# Mutating a minibinder against a four helix bundle protein

The target was a four helix bundle protein from the Bacteroidota/Chlorobiota group.

Target sequence: MDKYEMQKRLMNLVIAVIRLTKGFPISQESKVIAYQIIKSATSTAANYRAACRAKSARDFIAKMGIVEEEADETELWLELVKAINLAREEEVGPLLKEVSEIIAITVASIKTSRKTLR

Starting binder sequence: SFLEVLIKFGELFIKKHKKLKDDPDAQKKYSRIVAKQFKKLLKGYSPDFDDIADDLQAILDDPDSDDTADELFEKVMKIILKAIPKTIKMMQ

A model of the two together, with the target as the first chain:
Amino acid sequence: MDKYEMQKRLMNLVIAVIRLTKGFPISQESKVIAYQIIKSATSTAANYRAACRAKSARDFIAKMGIVEEEADETELWLELVKAINLAREEEVGPLLKEVSEIIAITVASIKTSRKTLR
Amino acid sequence: SFLEVLIKFGELFIKKHKKLKDDPDAQKKYSRIVAKQFKKLLKGYSPDFDDIADDLQAILDDPDSDDTADELFEKVMKIILKAIPKTIKMMQ
């Protein structure tokens, strides 16, 4: 997967997360979760773009570590959305699958870059 | 309700900790993610939880702790459980 395809996937994830949160019921917990999931998804996308501009393998690994952390956080928020029924399974399930794939790609990219450091 | 959020958050943490049983380093990493995320949940919900959020920050500020994976899990879980009686009182 090239970096431009990944950038597009992450932007589509952000848009889908925003759309998902518009369907949440009105409550303080829903408001907190909506804010946090949008923030973590947006940070994942933004930090991936920063990693694409990395100046070294060590810089790339550090920035991709942030991408992994933010993606892990996004996945946990989506799991919570599902567990407390803030959205329908048909809406949350595809996003959980997409975030899981993004995490796997991120982990693999870090592993590959670490090998270039010997 | 926020009580349901706390219960489900704790259940997800238990489930993932068990799933990672063969990887203590992953368990520790996950417990720190949970602590960070739970702090964000509490601080976004109400300042009444600021004392509990401080307990979570103390865990995050000690990255060189010699805790085992299970000890770290129990520390974070104990803090999650502390939020339950406070939430019940707030609902009254």

All structures and binding effects described here came from computation, and none was measured.

(1) Against the target, the variant with I to R at position 33 was predicted to perform better than the starting design. On the binder's second helix, I33 had rested against the target's D72, offering only hydrocarbon to a negative charge. Arginine kept that contact and added a salt bridge to the same aspartate, which probably explained the gain. This variant became the working design.

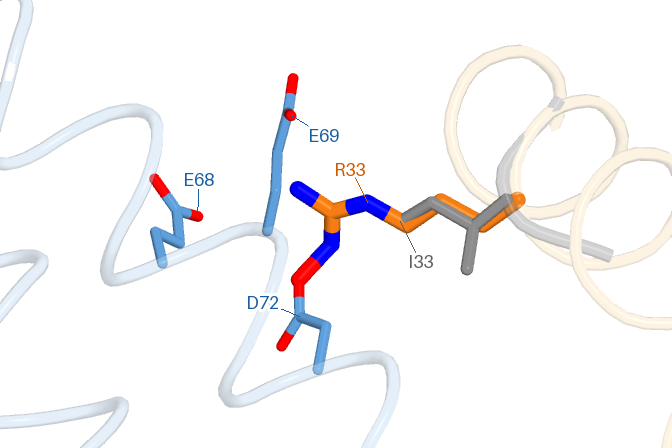
I to R at position 33, with the old side chain in gray, the new one in orange, and target residues E68, E69 and D72 in blue. Each close-up shows one of several predicted models, with close polar atoms joined by dashes; the text goes by what most predictions agree on, which may be fewer bonds.

(2) Y to Q at position 30 was predicted to be beneficial for binding, relative to the working design. Both side chains, on the second helix, only grazed the target's L76, so their own contacts did not explain the result. Elsewhere, the binder's K16 gained contact with target L76 and a salt bridge to target E79, while binder V5 replaced binder E4 against target I84. Removing the bulky ring may have let the first helix settle differently. The mutation was carried forward.

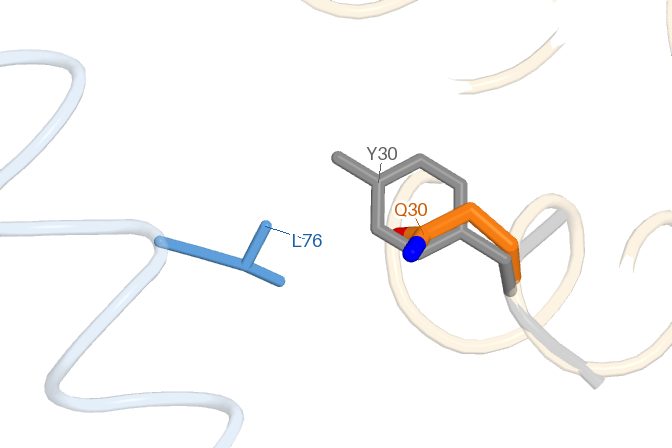
Y to Q at position 30, shown with target residue L76.

(3) The bottom line on Q to Y at position 37 was improved predicted binding. In the working design, this second-helix glutamine had lain against the target's L76 and W77. Tyrosine kept those contacts, leaned on target E73, and made hydrogen bonds to target D72 and to the backbone of E69 and E73. A ring with a polar tip seemed well suited to a spot where hydrophobic and acidic residues met. Farther away, binder Y45 gained a backbone hydrogen bond with target Q28 and contact with target V32, and binder E4 took target I84 back from V5. Y37 joined R33 and Q30 in the working design.

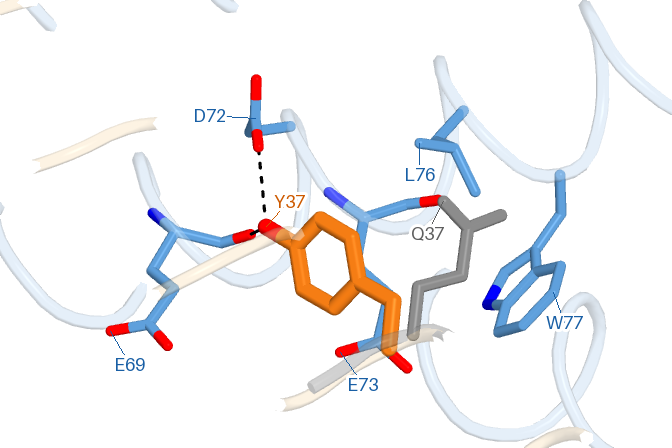
Q to Y at position 37, shown with target residues E69, D72, E73, L76 and W77.

(4) The variant with F to Y at position 9 was predicted to perform on par with the working design. From the binder's first helix, F9 had touched the target's L76 and L80, whereas tyrosine kept only L76. Leucine side chains offer a hydroxyl no hydrogen-bonding partner, so there was probably little to gain. The working design kept F9.

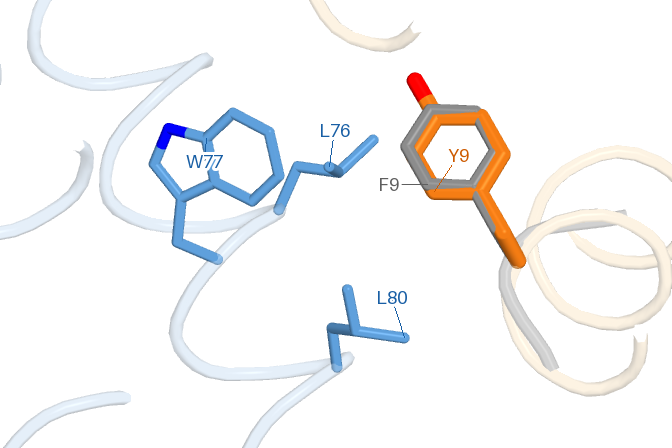
F to Y at position 9, shown with target residues L76, W77 and L80.

(5) K to Q at position 29 was computed to be neutral for binding. The lysine, on the second helix, had formed a salt bridge with the target's E68. Glutamine made no lasting contact, and binder R33 also lost its close packing against target D72. The lysine's bridge may have been dispensable because R33 also reached E68 in the working design. The mutation was not kept.

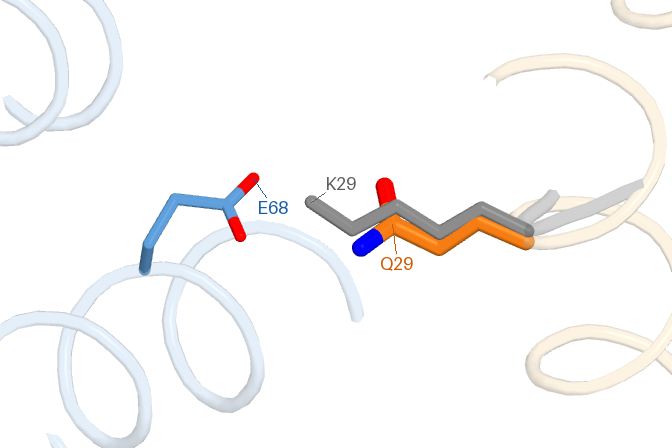
K to Q at position 29, shown with target residue E68.

(6) For S to G at position 1, the prediction was that binding was unaffected. The serine, in the loop at the binder's N-terminus, had made a backbone hydrogen bond with the target's E29, which glycine merely brushed. Chain ends tend to be mobile, and a bond there may have been worth little. S1 stayed in the binder.

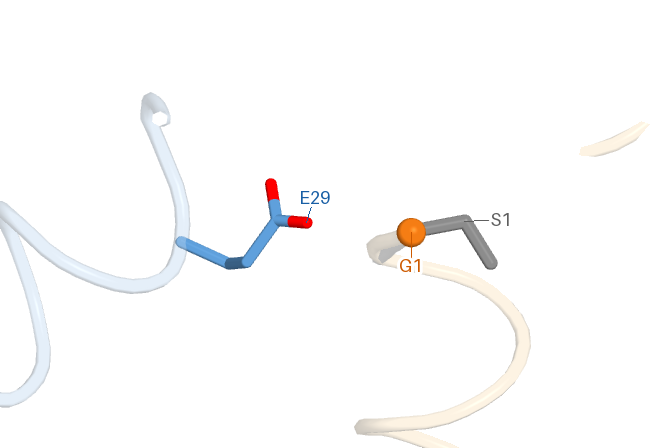
S to G at position 1, shown with target residue E29.

(7) Against the target, the variant with K to V at position 36 was expected to do about as well as the working design. The second-helix lysine had paired with the target's E69, while the short, uncharged valine found no stable partner on the target. That salt bridge apparently added little, as is common when charged groups can interact with water instead. The working design was unchanged.

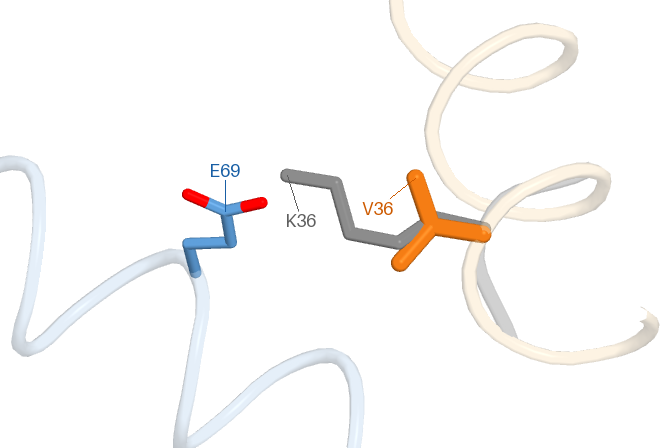
K to V at position 36, shown with target residue E69.

(8) E to Y at position 4 was likely neutral for binding, according to the prediction. Glutamate and tyrosine both lay against the target's I84 from the first helix, and in the variant the binder's K16 also gained a salt bridge to target E75. Neither the ring nor the extra charge pair translated into a better result, and the mutation was set aside.

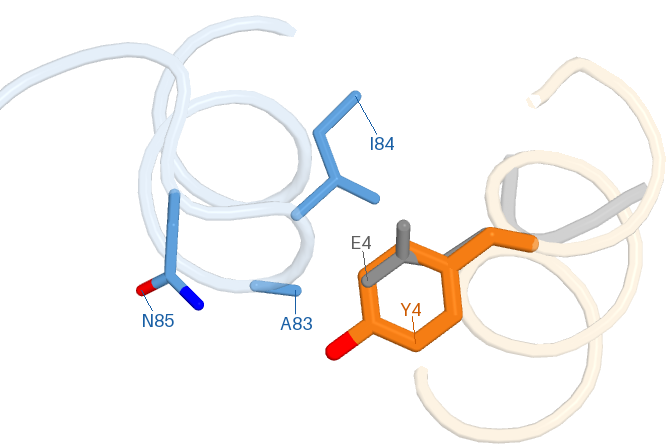
E to Y at position 4, shown with target residues A83, I84 and N85.

(9) The bottom line on R to F at position 33 was far poorer predicted binding. In the working design, R33 formed salt bridges with the target's E68 and D72 and lay against E69 and D72. Phenylalanine contacted target D72, E73 and L76 but could not pair with a charge. Its neighbors were affected too: binder K29 lost its bridge to target E68, and binder Y37 lost its hydrogen bonds to target D72 and the E69 backbone, though it gained one to E73. A nonpolar ring among these carboxylates probably both left them uncompensated and disturbed the surrounding polar network. R33 was retained.

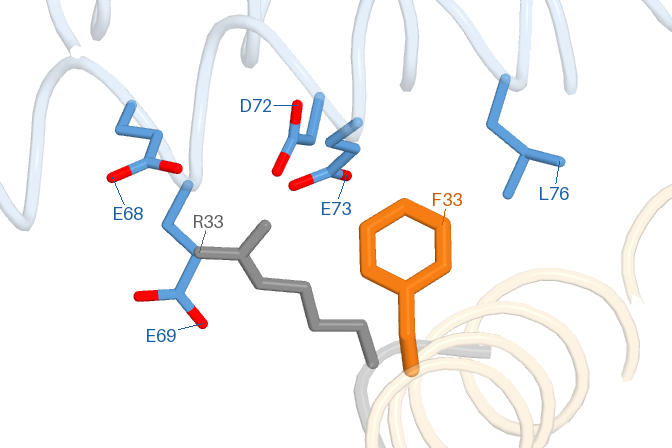
R to F at position 33, shown with target residues E68, E69, D72, E73 and L76.

(10) The variant with Y to W at position 37 performed on par with the working design in the predictions. Tryptophan gave up tyrosine's hydrogen bonds to target D72 and the target backbone, but it bonded to E73 and covered D72, E73, L76 and W77. Binder F9 gained contact with target W77, while binder R33 lost its packing against D72. A large aromatic side chain able to donate a hydrogen bond seemed to matter more than the exact bonding pattern. The working design kept Y37.

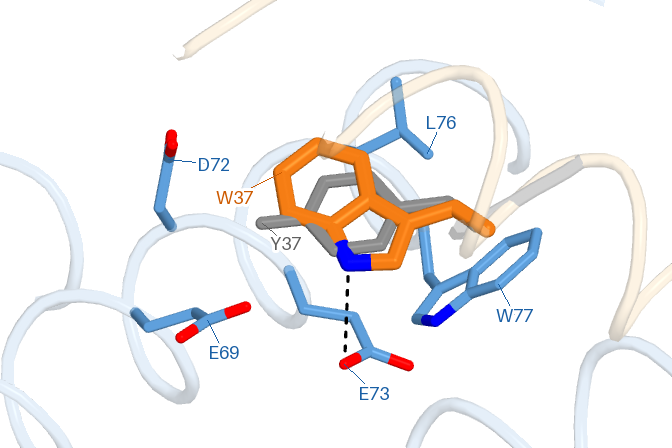
Y to W at position 37, shown with target residues E69, D72, E73, L76 and W77.

(11) Relative to the working design, R to H at position 33 was predicted to be detrimental to binding. Histidine stayed in contact with the target's E69 but lost the salt bridges to E68 and D72. It is shorter than arginine and mostly uncharged at neutral pH, so polarity alone was apparently not enough for this acidic patch. The mutation was dropped.

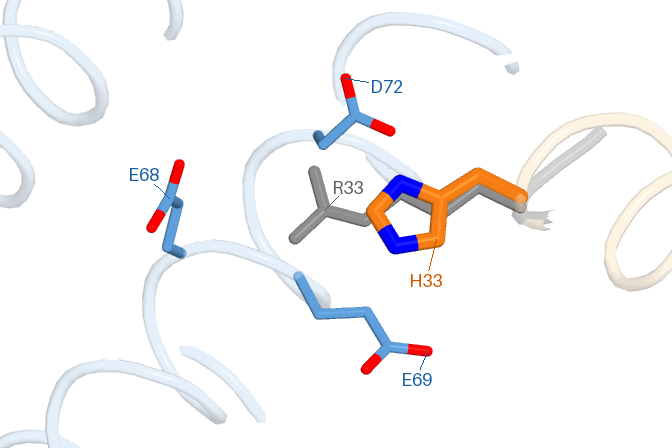
R to H at position 33, shown with target residues E68, E69 and D72.

(12) K to N at position 36 left predicted binding unaffected. The salt bridge to the target's E69 gave way to a glancing contact. With polar asparagine faring like nonpolar valine, the binder appeared to depend little on this lysine's charge. The mutation was not adopted.

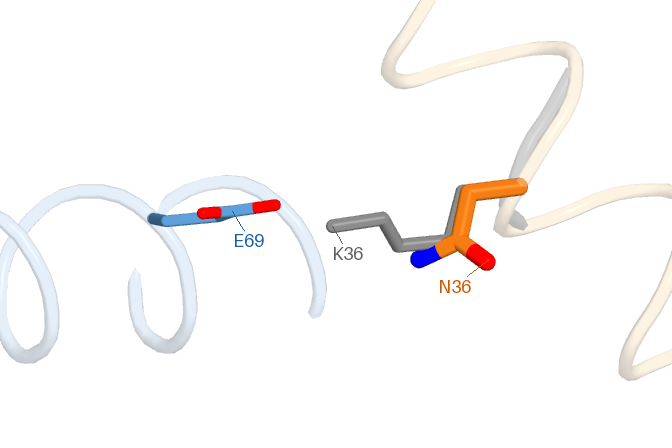
K to N at position 36, shown with target residue E69.

(13) Against the target, the variant with E to I at position 4 was predicted to roughly match the working design. Isoleucine only skimmed the target's I84, where glutamate had made fuller contact, and the binder's V5 came to rest on I84 instead. As with tyrosine, more hydrophobic character here brought no evident advantage, and the binder kept E4.

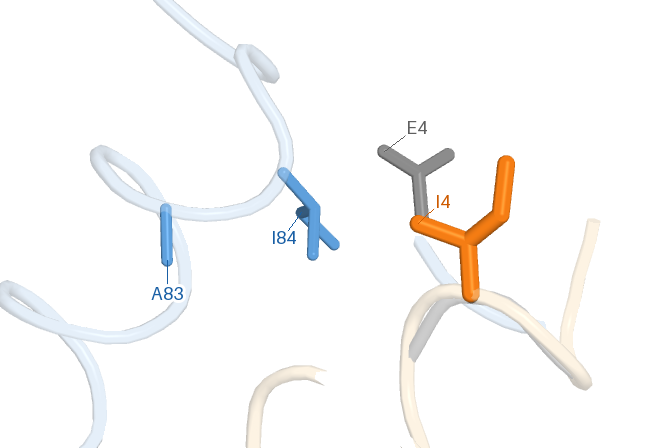
E to I at position 4, shown with target residues A83 and I84.

(14) P to L at position 63 was modelled as neutral for binding. This position lay in a binder loop, where neither proline nor leucine made sustained contact with the target. The interface probably had little reason to respond, and the mutation was not carried forward.

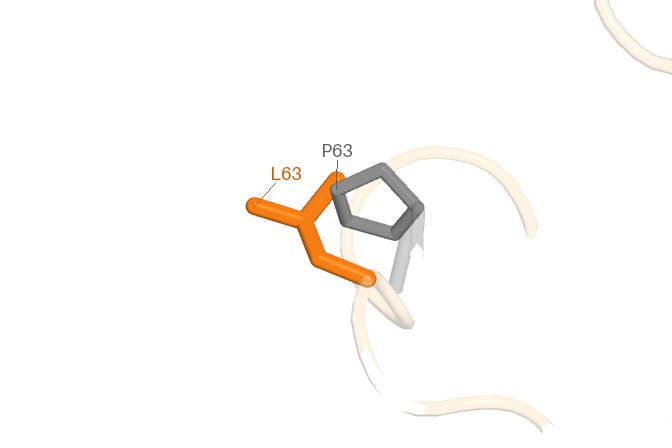
P to L at position 63, with no target residue near enough to be drawn.

(15) The bottom line on R to A at position 33 was poorer computed binding. Alanine hardly reached the target's D72, the salt bridges to E68 and D72 disappeared, and binder K36 lost its bridge to target E69. Because alanine adds no bulk, the result suggested that arginine made a contribution of its own, and that poor fit was not the only problem with phenylalanine and histidine. R33 stayed.

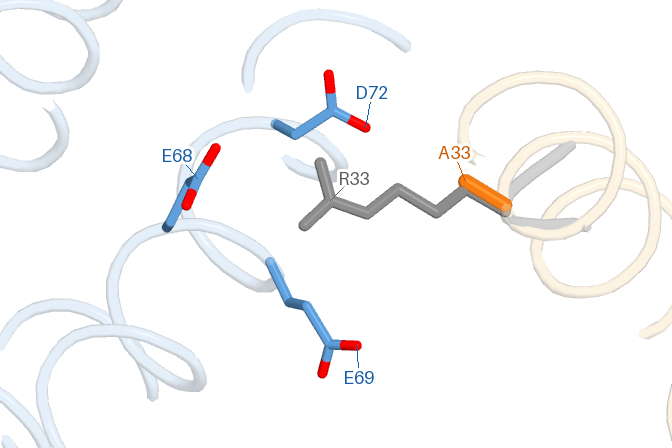
R to A at position 33, shown with target residues E68, E69 and D72.

(16) The variant with Y to N at position 45 was predicted to perform worse than the working design. From the second helix, Y45 had spread across the target's Q28, E29 and V32 and made a backbone hydrogen bond with Q28. Asparagine lost that bond and kept only faint contact with Q28 and V32. It was probably too small to cover this surface, and the mutation was discarded.

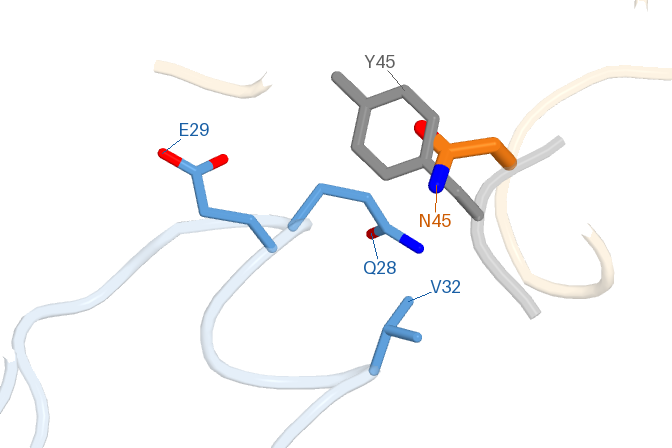
Y to N at position 45, shown with target residues Q28, E29 and V32.

The best design overall combined I to R at position 33, Y to Q at position 30 and Q to Y at position 37. It was predicted to bind far better than the starting design, and its interface was modelled with confidence.

Final binder sequence: SFLEVLIKFGELFIKKHKKLKDDPDAQKKQSRRVAKYFKKLLKGYSPDFDDIADDLQAILDDPDSDDTADELFEKVMKIILKAIPKTIKMMQ

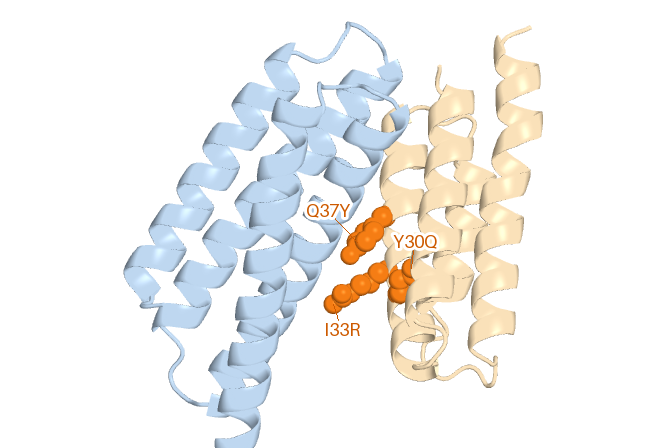
The whole final complex, with the target in pale blue, the binder in pale orange, and the side chains that differ from the start as orange spheres.

Taken together, the predictions favored a binder that met the target's acidic patch with a long, positively charged side chain at position 33. Arginine there reached target E68 and D72, and it outperformed isoleucine, histidine, alanine and especially phenylalanine. At binder position 37 they favored an aromatic hydrogen-bond donor, tyrosine or tryptophan, against target E73, L76 and W77. At position 45 they preferred tyrosine's broad ring over target Q28, E29 and V32, and at position 30 they preferred glutamine to tyrosine, perhaps for indirect reasons.

The binder's F9, L12 and L41 covered hydrophobic target residues, although only F9 was varied. The substitutions tried at binder positions 1, 4, 9, 29, 36 and 63 made little predicted difference, even when a salt bridge was lost. What the predictions argued against was removing the positive charge at position 33, above all for a nonpolar ring, and trading the aromatic side chain at position 37 or 45 for a smaller amide.